Nanobody variants against a RelE/ParE family toxin

The target is a type II toxin-antitoxin system RelE/ParE family toxin from Oscillospiraceae.

Target sequence: MYKLKITPAAAGDLAEISAYISMQLHNPQAARRIAKNITHDLRLLQQNPHLGFSVSSKIGRETNLRALLSGNYFLFYCVENETIQISRILDGRQDYLRVLFRTEEEK

Starting nanobody, numbered sequentially rather than by an antibody scheme: QVQLVESGGGSVQAGGSLRLSCVASGDIDSIVTMGWFRQAPGKEREGVAALLKDFEFEYYADSVKGRFTVSLDNAKNTVYLQMNSLKPEDTALYYCAAGEEFSSRRLRAEEYNYWGQGTQVTVSA

Co-folded model of the target and the binder:
Amino acid sequence: MYKLKITPAAAGDLAEISAYISMQLHNPQAARRIAKNITHDLRLLQQNPHLGFSVSSKIGRETNLRALLSGNYFLFYCVENETIQISRILDGRQDYLRVLFRTEEEK
Amino acid sequence: QVQLVESGGGSVQAGGSLRLSCVASGDIDSIVTMGWFRQAPGKEREGVAALLKDFEFEYYADSVKGRFTVSLDNAKNTVYLQMNSLKPEDTALYYCAAGEEFSSRRLRAEEYNYWGQGTQVTVSA
């Protein structure tokens, strides 16, 4: 089974998603359900790291970044040395390629 | 629906070490965060350490960084707190906690849904 790691950026993405749903939308039950769904899909990735698609084919350039759709969220990750590192978790209904590849100054 | 049982507390002299254990049982698939808290007499309960259950992503209070390490054995559903270089001010009742939401405030007690009964740690000068 592959080891899971998460970047500080992706951990922040999870916290923002949960806080938005739980506190701004006043729906902690949905926040828990989304956490459960993401956790389930991460465990599927540990069994099969290639379950997601390669981002290279979507953007037409070389990258080791992969993505898996979990509900309405893309889990962006890389695989190396029997480790899956989650790099970002972004809403799939937005222009996530722009968010994923924009510079620090635009954020 | 989640039960947490702490163990490993005891008395030790300053500079010593202890390892606390917390066994989780029940509906543990819903848990995403686990943490350790402590409460000294006359003080508010404070967060000590936490981790995201499925990742190697750990959080520590400034007062314990470099001395305490939180870890998880998923096969045993057990979270550990390794406490080294213990000081008398570490004396407290230590609690294990578990949460069902991802949260940026992982050392805040209100972010946790389930609690153990606590295990006493006493550090003598």

All structures and binding effects here are predicted by computation, not measured in a laboratory.

Variant 1. With alanine in place of both Phe55 (CDR2) and Phe102 (CDR3), the nanobody is expected to be a far weaker binder than the starting design. Phe55 originally lies against target Leu4, Lys5, Ile6, Leu42 and Ile86, and Phe102 against target Leu14 and Ala35. The variant finds no reliable pose, probably because methyl groups cannot cover these largely hydrophobic patches.

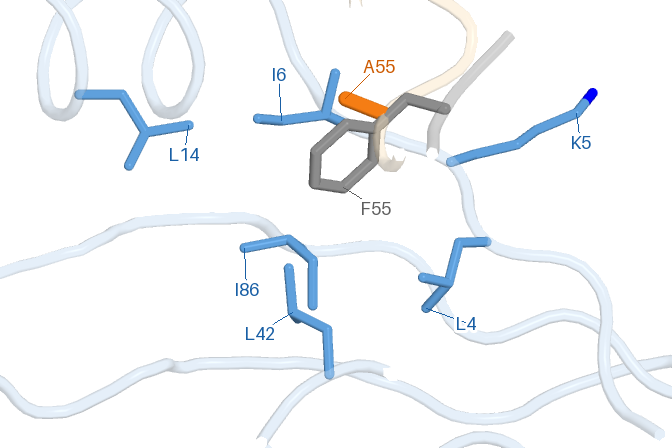
Alanine in place of Phe55, overlaid on the earlier pose near target Leu4, Ile6, Leu42 and Ile86, with the old side chain gray, the new one orange and target residues blue. Dashes in these pictures mark polar contacts in a single prediction; the text follows the consensus of the predictions, so the two can differ.

Variant 2. Tyrosine in place of Phe57 (CDR2) and aspartate in place of Asn113 (CDR3) are predicted to strengthen binding. Tyr57 keeps the ring's contacts with target Ile6, Pro8 and Ala11. Asn113 only grazes target Arg32, whereas Asp113 forms a salt bridge with it. The charge pair is a plausible cause, though neither substitution is tested alone. This becomes the running best.

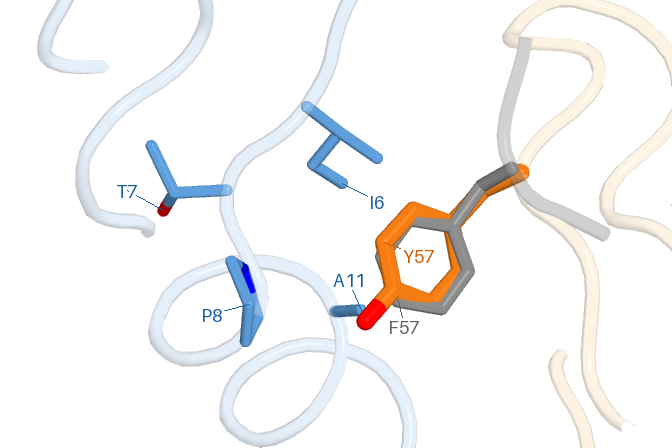
Tyrosine in place of Phe57, beside target Ile6, Pro8 and Ala11.

Variant 3. Arginine in place of Tyr59 (CDR2), with methionine in place of Phe102, comes out far behind in the prediction. No dependable pose emerges. Flexible methionine may be a poor stand-in for the ring against target Leu14 and Ala35, and arginine adds charge where Tyr59 brushes target Ala11.

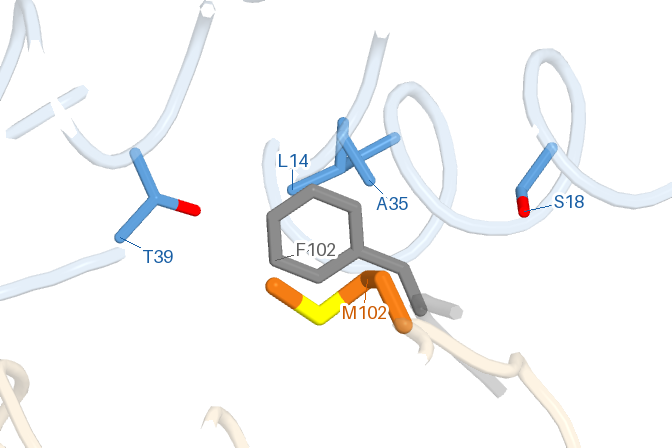
Methionine in place of Phe102, with target Leu14, Ser18 and Ala35.

Variant 4. Tyrosine in place of Asp54 (CDR2) and leucine in place of Phe55 are predicted to weaken binding. Tyr54 rests on target Thr39 and Arg43 but forfeits aspartate's salt bridge to Arg43. Leu55 holds target Leu4, Ile6 and Leu42 while losing Lys5, Leu14 and Ile86. These losses apparently outweigh relief from the binder's Lys53 no longer sitting near the like-charged Arg43.

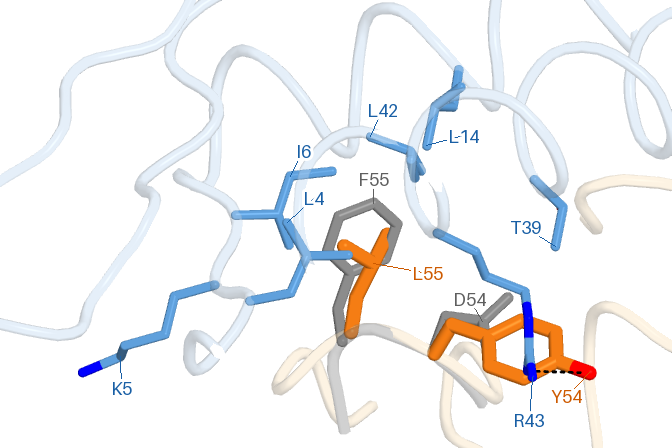
Leucine in place of Phe55 and tyrosine in place of Asp54, with target Leu4, Ile6, Leu42 and Arg43.

Variant 5. Arginine in place of Leu52 (CDR2), together with phenylalanine in place of Tyr59, is expected to give a much weaker binder. Both original residues lightly touch target Ala11, and Leu52 also skims Leu14. The variant cannot be placed with confidence. A long, charged side chain may suit this nonpolar spot poorly.

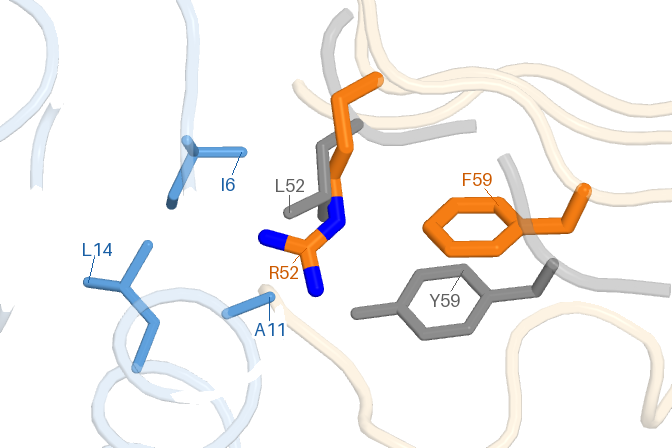
Arginine in place of Leu52 and phenylalanine in place of Tyr59, near target Ala11 and Leu14.

Variant 6. With glutamine in place of Val32 (CDR1) and tyrosine in place of Phe102, the design falls behind in the prediction. Val32 hardly reaches target Ala35 and Thr39, while Gln32 packs against Ala35 and hydrogen-bonds to Thr39. Tyr102 keeps the ring's packing and the backbone hydrogen bond to target Ser18, and also bonds to Thr39. The new bonds may not repay the cost of taking polar groups out of water.

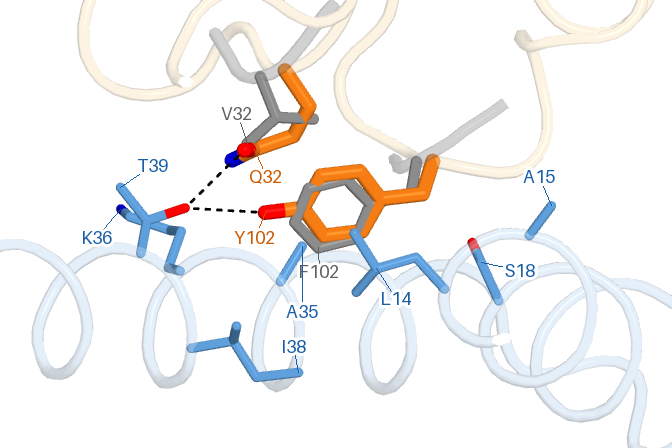
Tyrosine in place of Phe102 and glutamine in place of Val32, with target Leu14, Ala35 and Thr39.

Variant 7. Isoleucine in place of Leu52 and proline in place of Glu100 (CDR3) leave predicted binding about the same. Ile52 retains only a faint contact with target Leu14. Pro100 still leans on target Arg32 but has no salt bridge, which may be dispensable while the binder's Glu101 and Asp113 are available. The running best is unchanged.

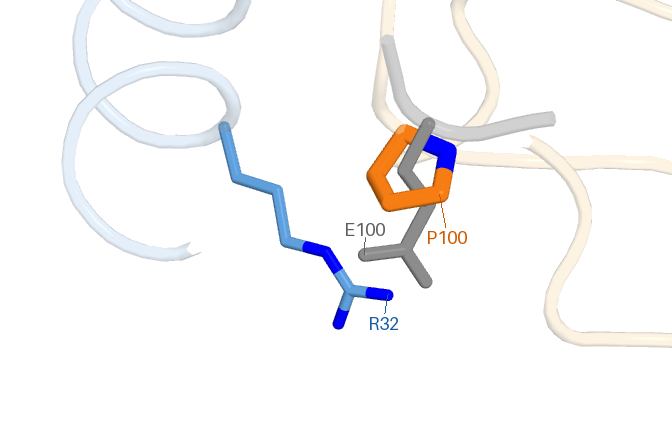
Proline in place of Glu100, beside target Arg32.

Variant 8. Isoleucine in place of Thr33 (CDR1), with proline in place of Arg106 (CDR3), comes out ahead in the prediction. Neither position contacts the target steadily, before or after. Elsewhere, the binder's Asp29 gains a salt bridge to target Arg43, and its Glu101 leaves target Ala31. An indirect effect on loop shape is possible. Both substitutions enter the running best.

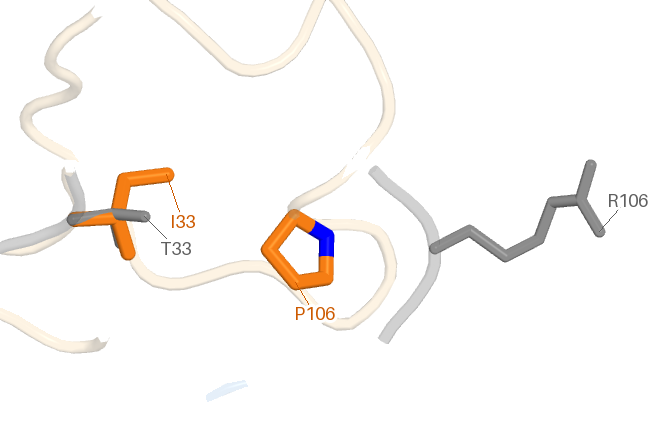
Proline in place of Arg106 and isoleucine in place of Thr33, with the old binder overlaid on the new pose and no target residue close enough to draw.

Variant 9. Valine in place of Leu52 and tyrosine in place of Arg105 (CDR3) are predicted to weaken binding sharply. No reliable pose remains, although Leu52 only grazes target Ile6 and Ala11 and Arg105 has no lasting target contact. Such sparse contacts do not explain the loss.

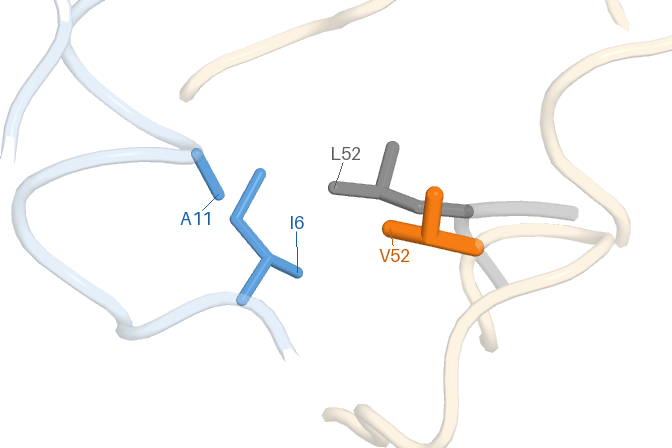
Valine in place of Leu52, near target Ile6 and Ala11.

Variant 10. With tyrosine in place of Leu52 and threonine in place of Asp54, the nanobody is expected to be a far weaker binder. Tyr52 just brushes target Ala11, and Thr54 trades the salt bridge to target Arg43 for glancing contacts. The binder's Asp29 also loses its Arg43 bridge, and Phe55 slips off target Lys5. Binder Glu56 gains packing on target Lys3 and a backbone hydrogen bond to Leu4, seemingly too little to compensate.

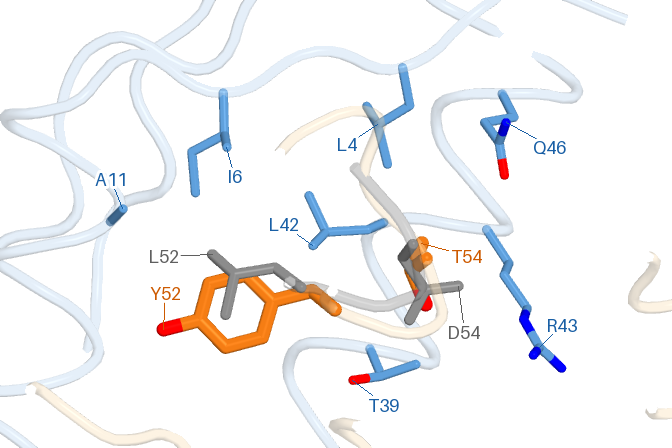
Threonine in place of Asp54 and tyrosine in place of Leu52, with target Leu4, Ala11 and Arg43.

Variant 11. Valine in place of Tyr57 and isoleucine in place of Glu101 (CDR3) put the design far behind in the prediction. Its pose is uncertain. Valine probably cannot match the ring's reach over target Ile6 and Pro8, and isoleucine can form neither glutamate's salt bridge to target Arg32 nor its hydrogen bond to Ser22.

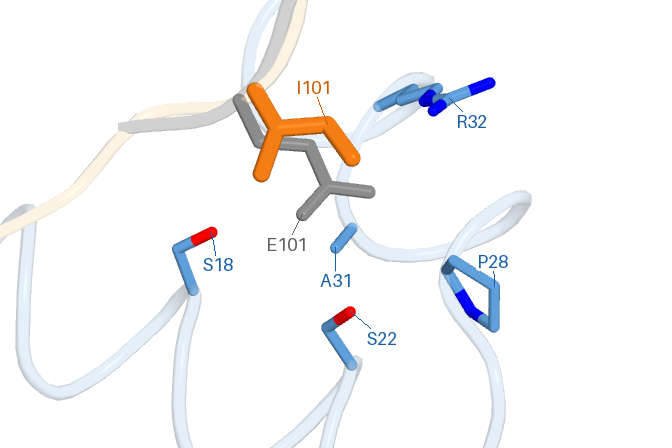
Isoleucine in place of Glu101, overlaid on the earlier pose near target Ser22, Ala31 and Arg32.

Variant 12. Proline in place of Ala109 and lysine in place of Glu111, both in CDR3, are expected to make a stronger binder. Neither original residue has a steady target contact, and of the new pair only Lys111 grazes the target, at Ser22. The binder's Glu101 regains target Ala31, while Asp29 loses its salt bridge to target Arg43. The contacts offer no clear explanation, though proline may stiffen the loop. This becomes the running best.

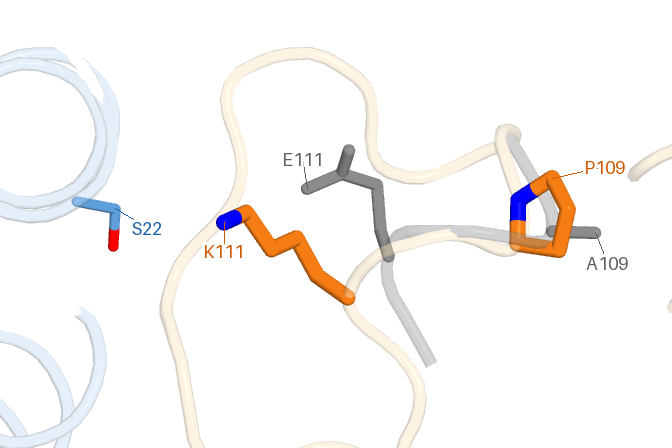
Lysine in place of Glu111 and proline in place of Ala109, with target Ser22.

Variant 13. Aspartate in place of Glu56 (CDR2) and tyrosine in place of Phe102 are predicted to weaken binding. Position 56 has no consistent target contact either way. Tyr102 preserves the contacts with target Leu14, Ala35 and Ser18, but the binder's Phe55 loses Leu14. The added hydroxyl may disturb packing there.

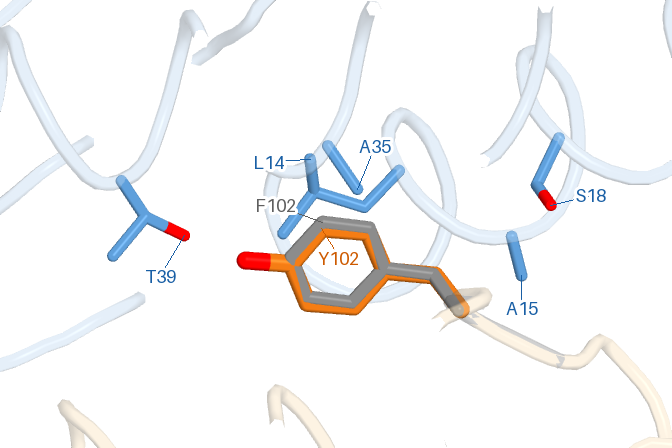
Tyrosine in place of Phe102, with target Leu14, Ser18 and Ala35.

Variant 14. Aspartate in place of Glu100, with tyrosine in place of Glu101, comes out behind in the prediction. Asp100 keeps the salt bridge to target Arg32. Tyr101 still lies against target Ala31 and Arg32 but gives up its own bridge and the Ser22 hydrogen bond, the likelier cost. Binder Ser104 gains target Ala15, while Phe55 loses target Leu14.

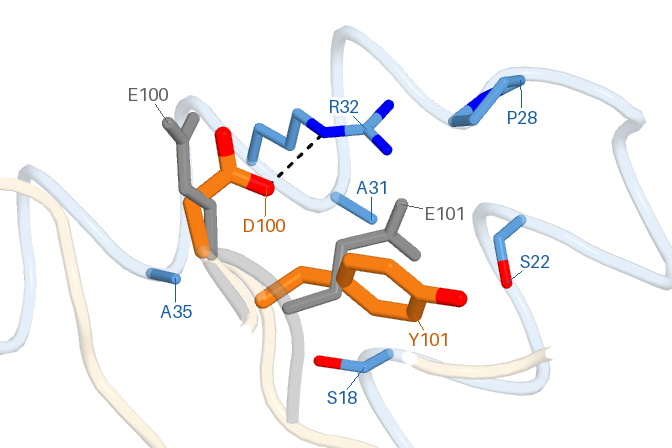
Tyrosine in place of Glu101 and aspartate in place of Glu100, with target Ser22, Ala31 and Arg32.

Variant 15. With tryptophan in place of Glu101 and tyrosine in place of Phe102, predicted binding is much weaker. Trp101 covers target Ser22, Ala31 and Arg32 without glutamate's hydrogen bond or salt bridge. Tyr102 and binder Val32 gain contacts with target Thr39, but Phe55 again loses target Leu14. Bulk appears to be no replacement for charge beside Arg32.

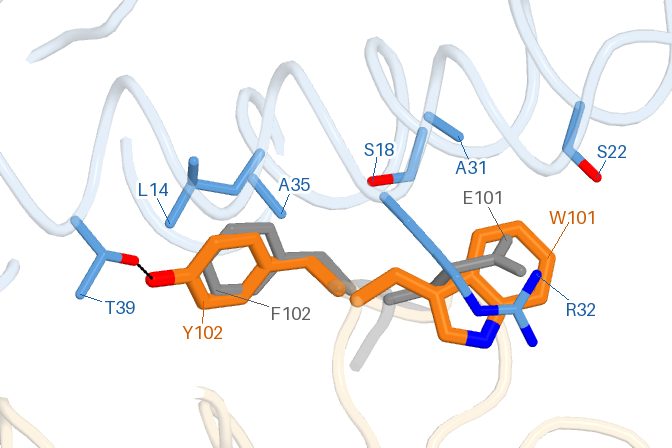
Tryptophan in place of Glu101 and tyrosine in place of Phe102, with target Leu14, Ser22, Arg32 and Thr39.

Variant 16. Alanine in place of Asp29 (CDR1) and phenylalanine in place of Leu52 are expected to yield a weaker binder. Phe52 packs against target Ala11 and Leu14, where leucine only skims Ala11. Ala29 drops the backbone hydrogen bond to target Arg43 and removes a nearby negative charge, which may outweigh the extra packing.

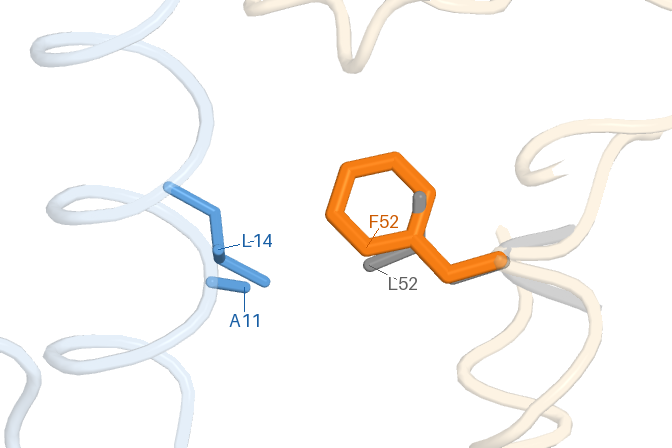
Phenylalanine in place of Leu52, beside target Ala11 and Leu14.

Variant 17. Phenylalanine in place of Leu52, with lysine in place of Ser103 (CDR3), trails the running best in the prediction. Phe52 sits against target Ala11, and Lys103, like serine, only brushes target Ala15. No contact is lost to explain the result, but two setbacks with Phe52 suggest that the ring itself may fit poorly.

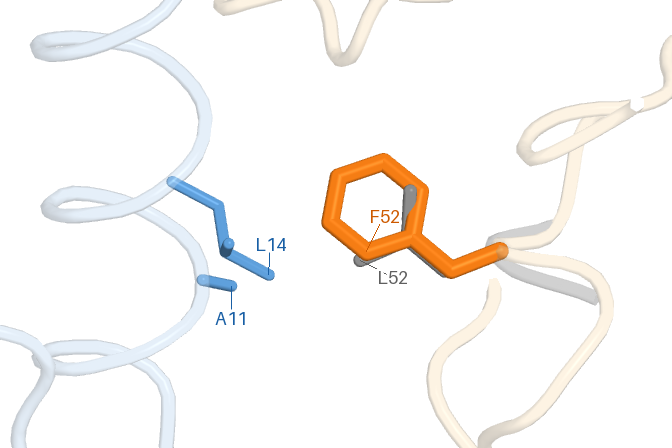
Phenylalanine in place of Leu52, with target Ala11 and Leu14.

The best design overall is variant 12, which carries Ile33, Tyr57, Pro106, Pro109, Lys111 and Asp113. It has a confidently modelled interface and is expected to be a far stronger binder than the starting nanobody.

Final sequence: QVQLVESGGGSVQAGGSLRLSCVASGDIDSIVIMGWFRQAPGKEREGVAALLKDFEYEYYADSVKGRFTVSLDNAKNTVYLQMNSLKPEDTALYYCAAGEEFSSRPLRPEKYDYWGQGTQVTVSA

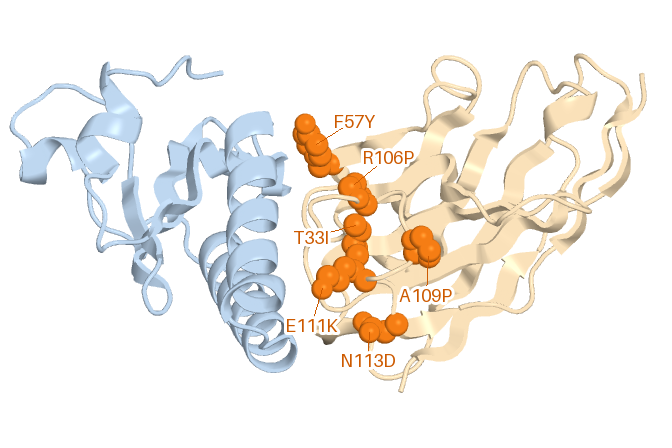
The final complex, with the target pale blue, the binder pale orange and side chains that differ from the start as orange spheres.

Against this target, the predictions favor aromatic rings on the hydrophobic surface and acids beside the arginines, although paired substitutions leave individual contributions uncertain. Binder Phe55 spans target strand residues Leu4, Lys5, Ile6 and Ile86 and helical Leu14 and Leu42. Tyr57 covers target Ile6, Pro8 and Ala11, and Phe102 sits on the helices at Leu14 and Ala35, its backbone bonded to Ser18. Target Arg43 is best met by binder Asp54, supported by Asp29, and target Arg32 by Glu101 and Asp113, with position 100 more tolerant. Prolines at binder positions 106 and 109 accompany predicted gains without steady target contact.

The predictions disfavor smaller side chains at binder positions 55, 57 and 102, tyrosine at 102, and loss of the acid at 54 or 101. Position 52 is best left as leucine, with only the isoleucine variant holding level. Extra packing or hydrogen bonds alone are no assurance of stronger predicted binding.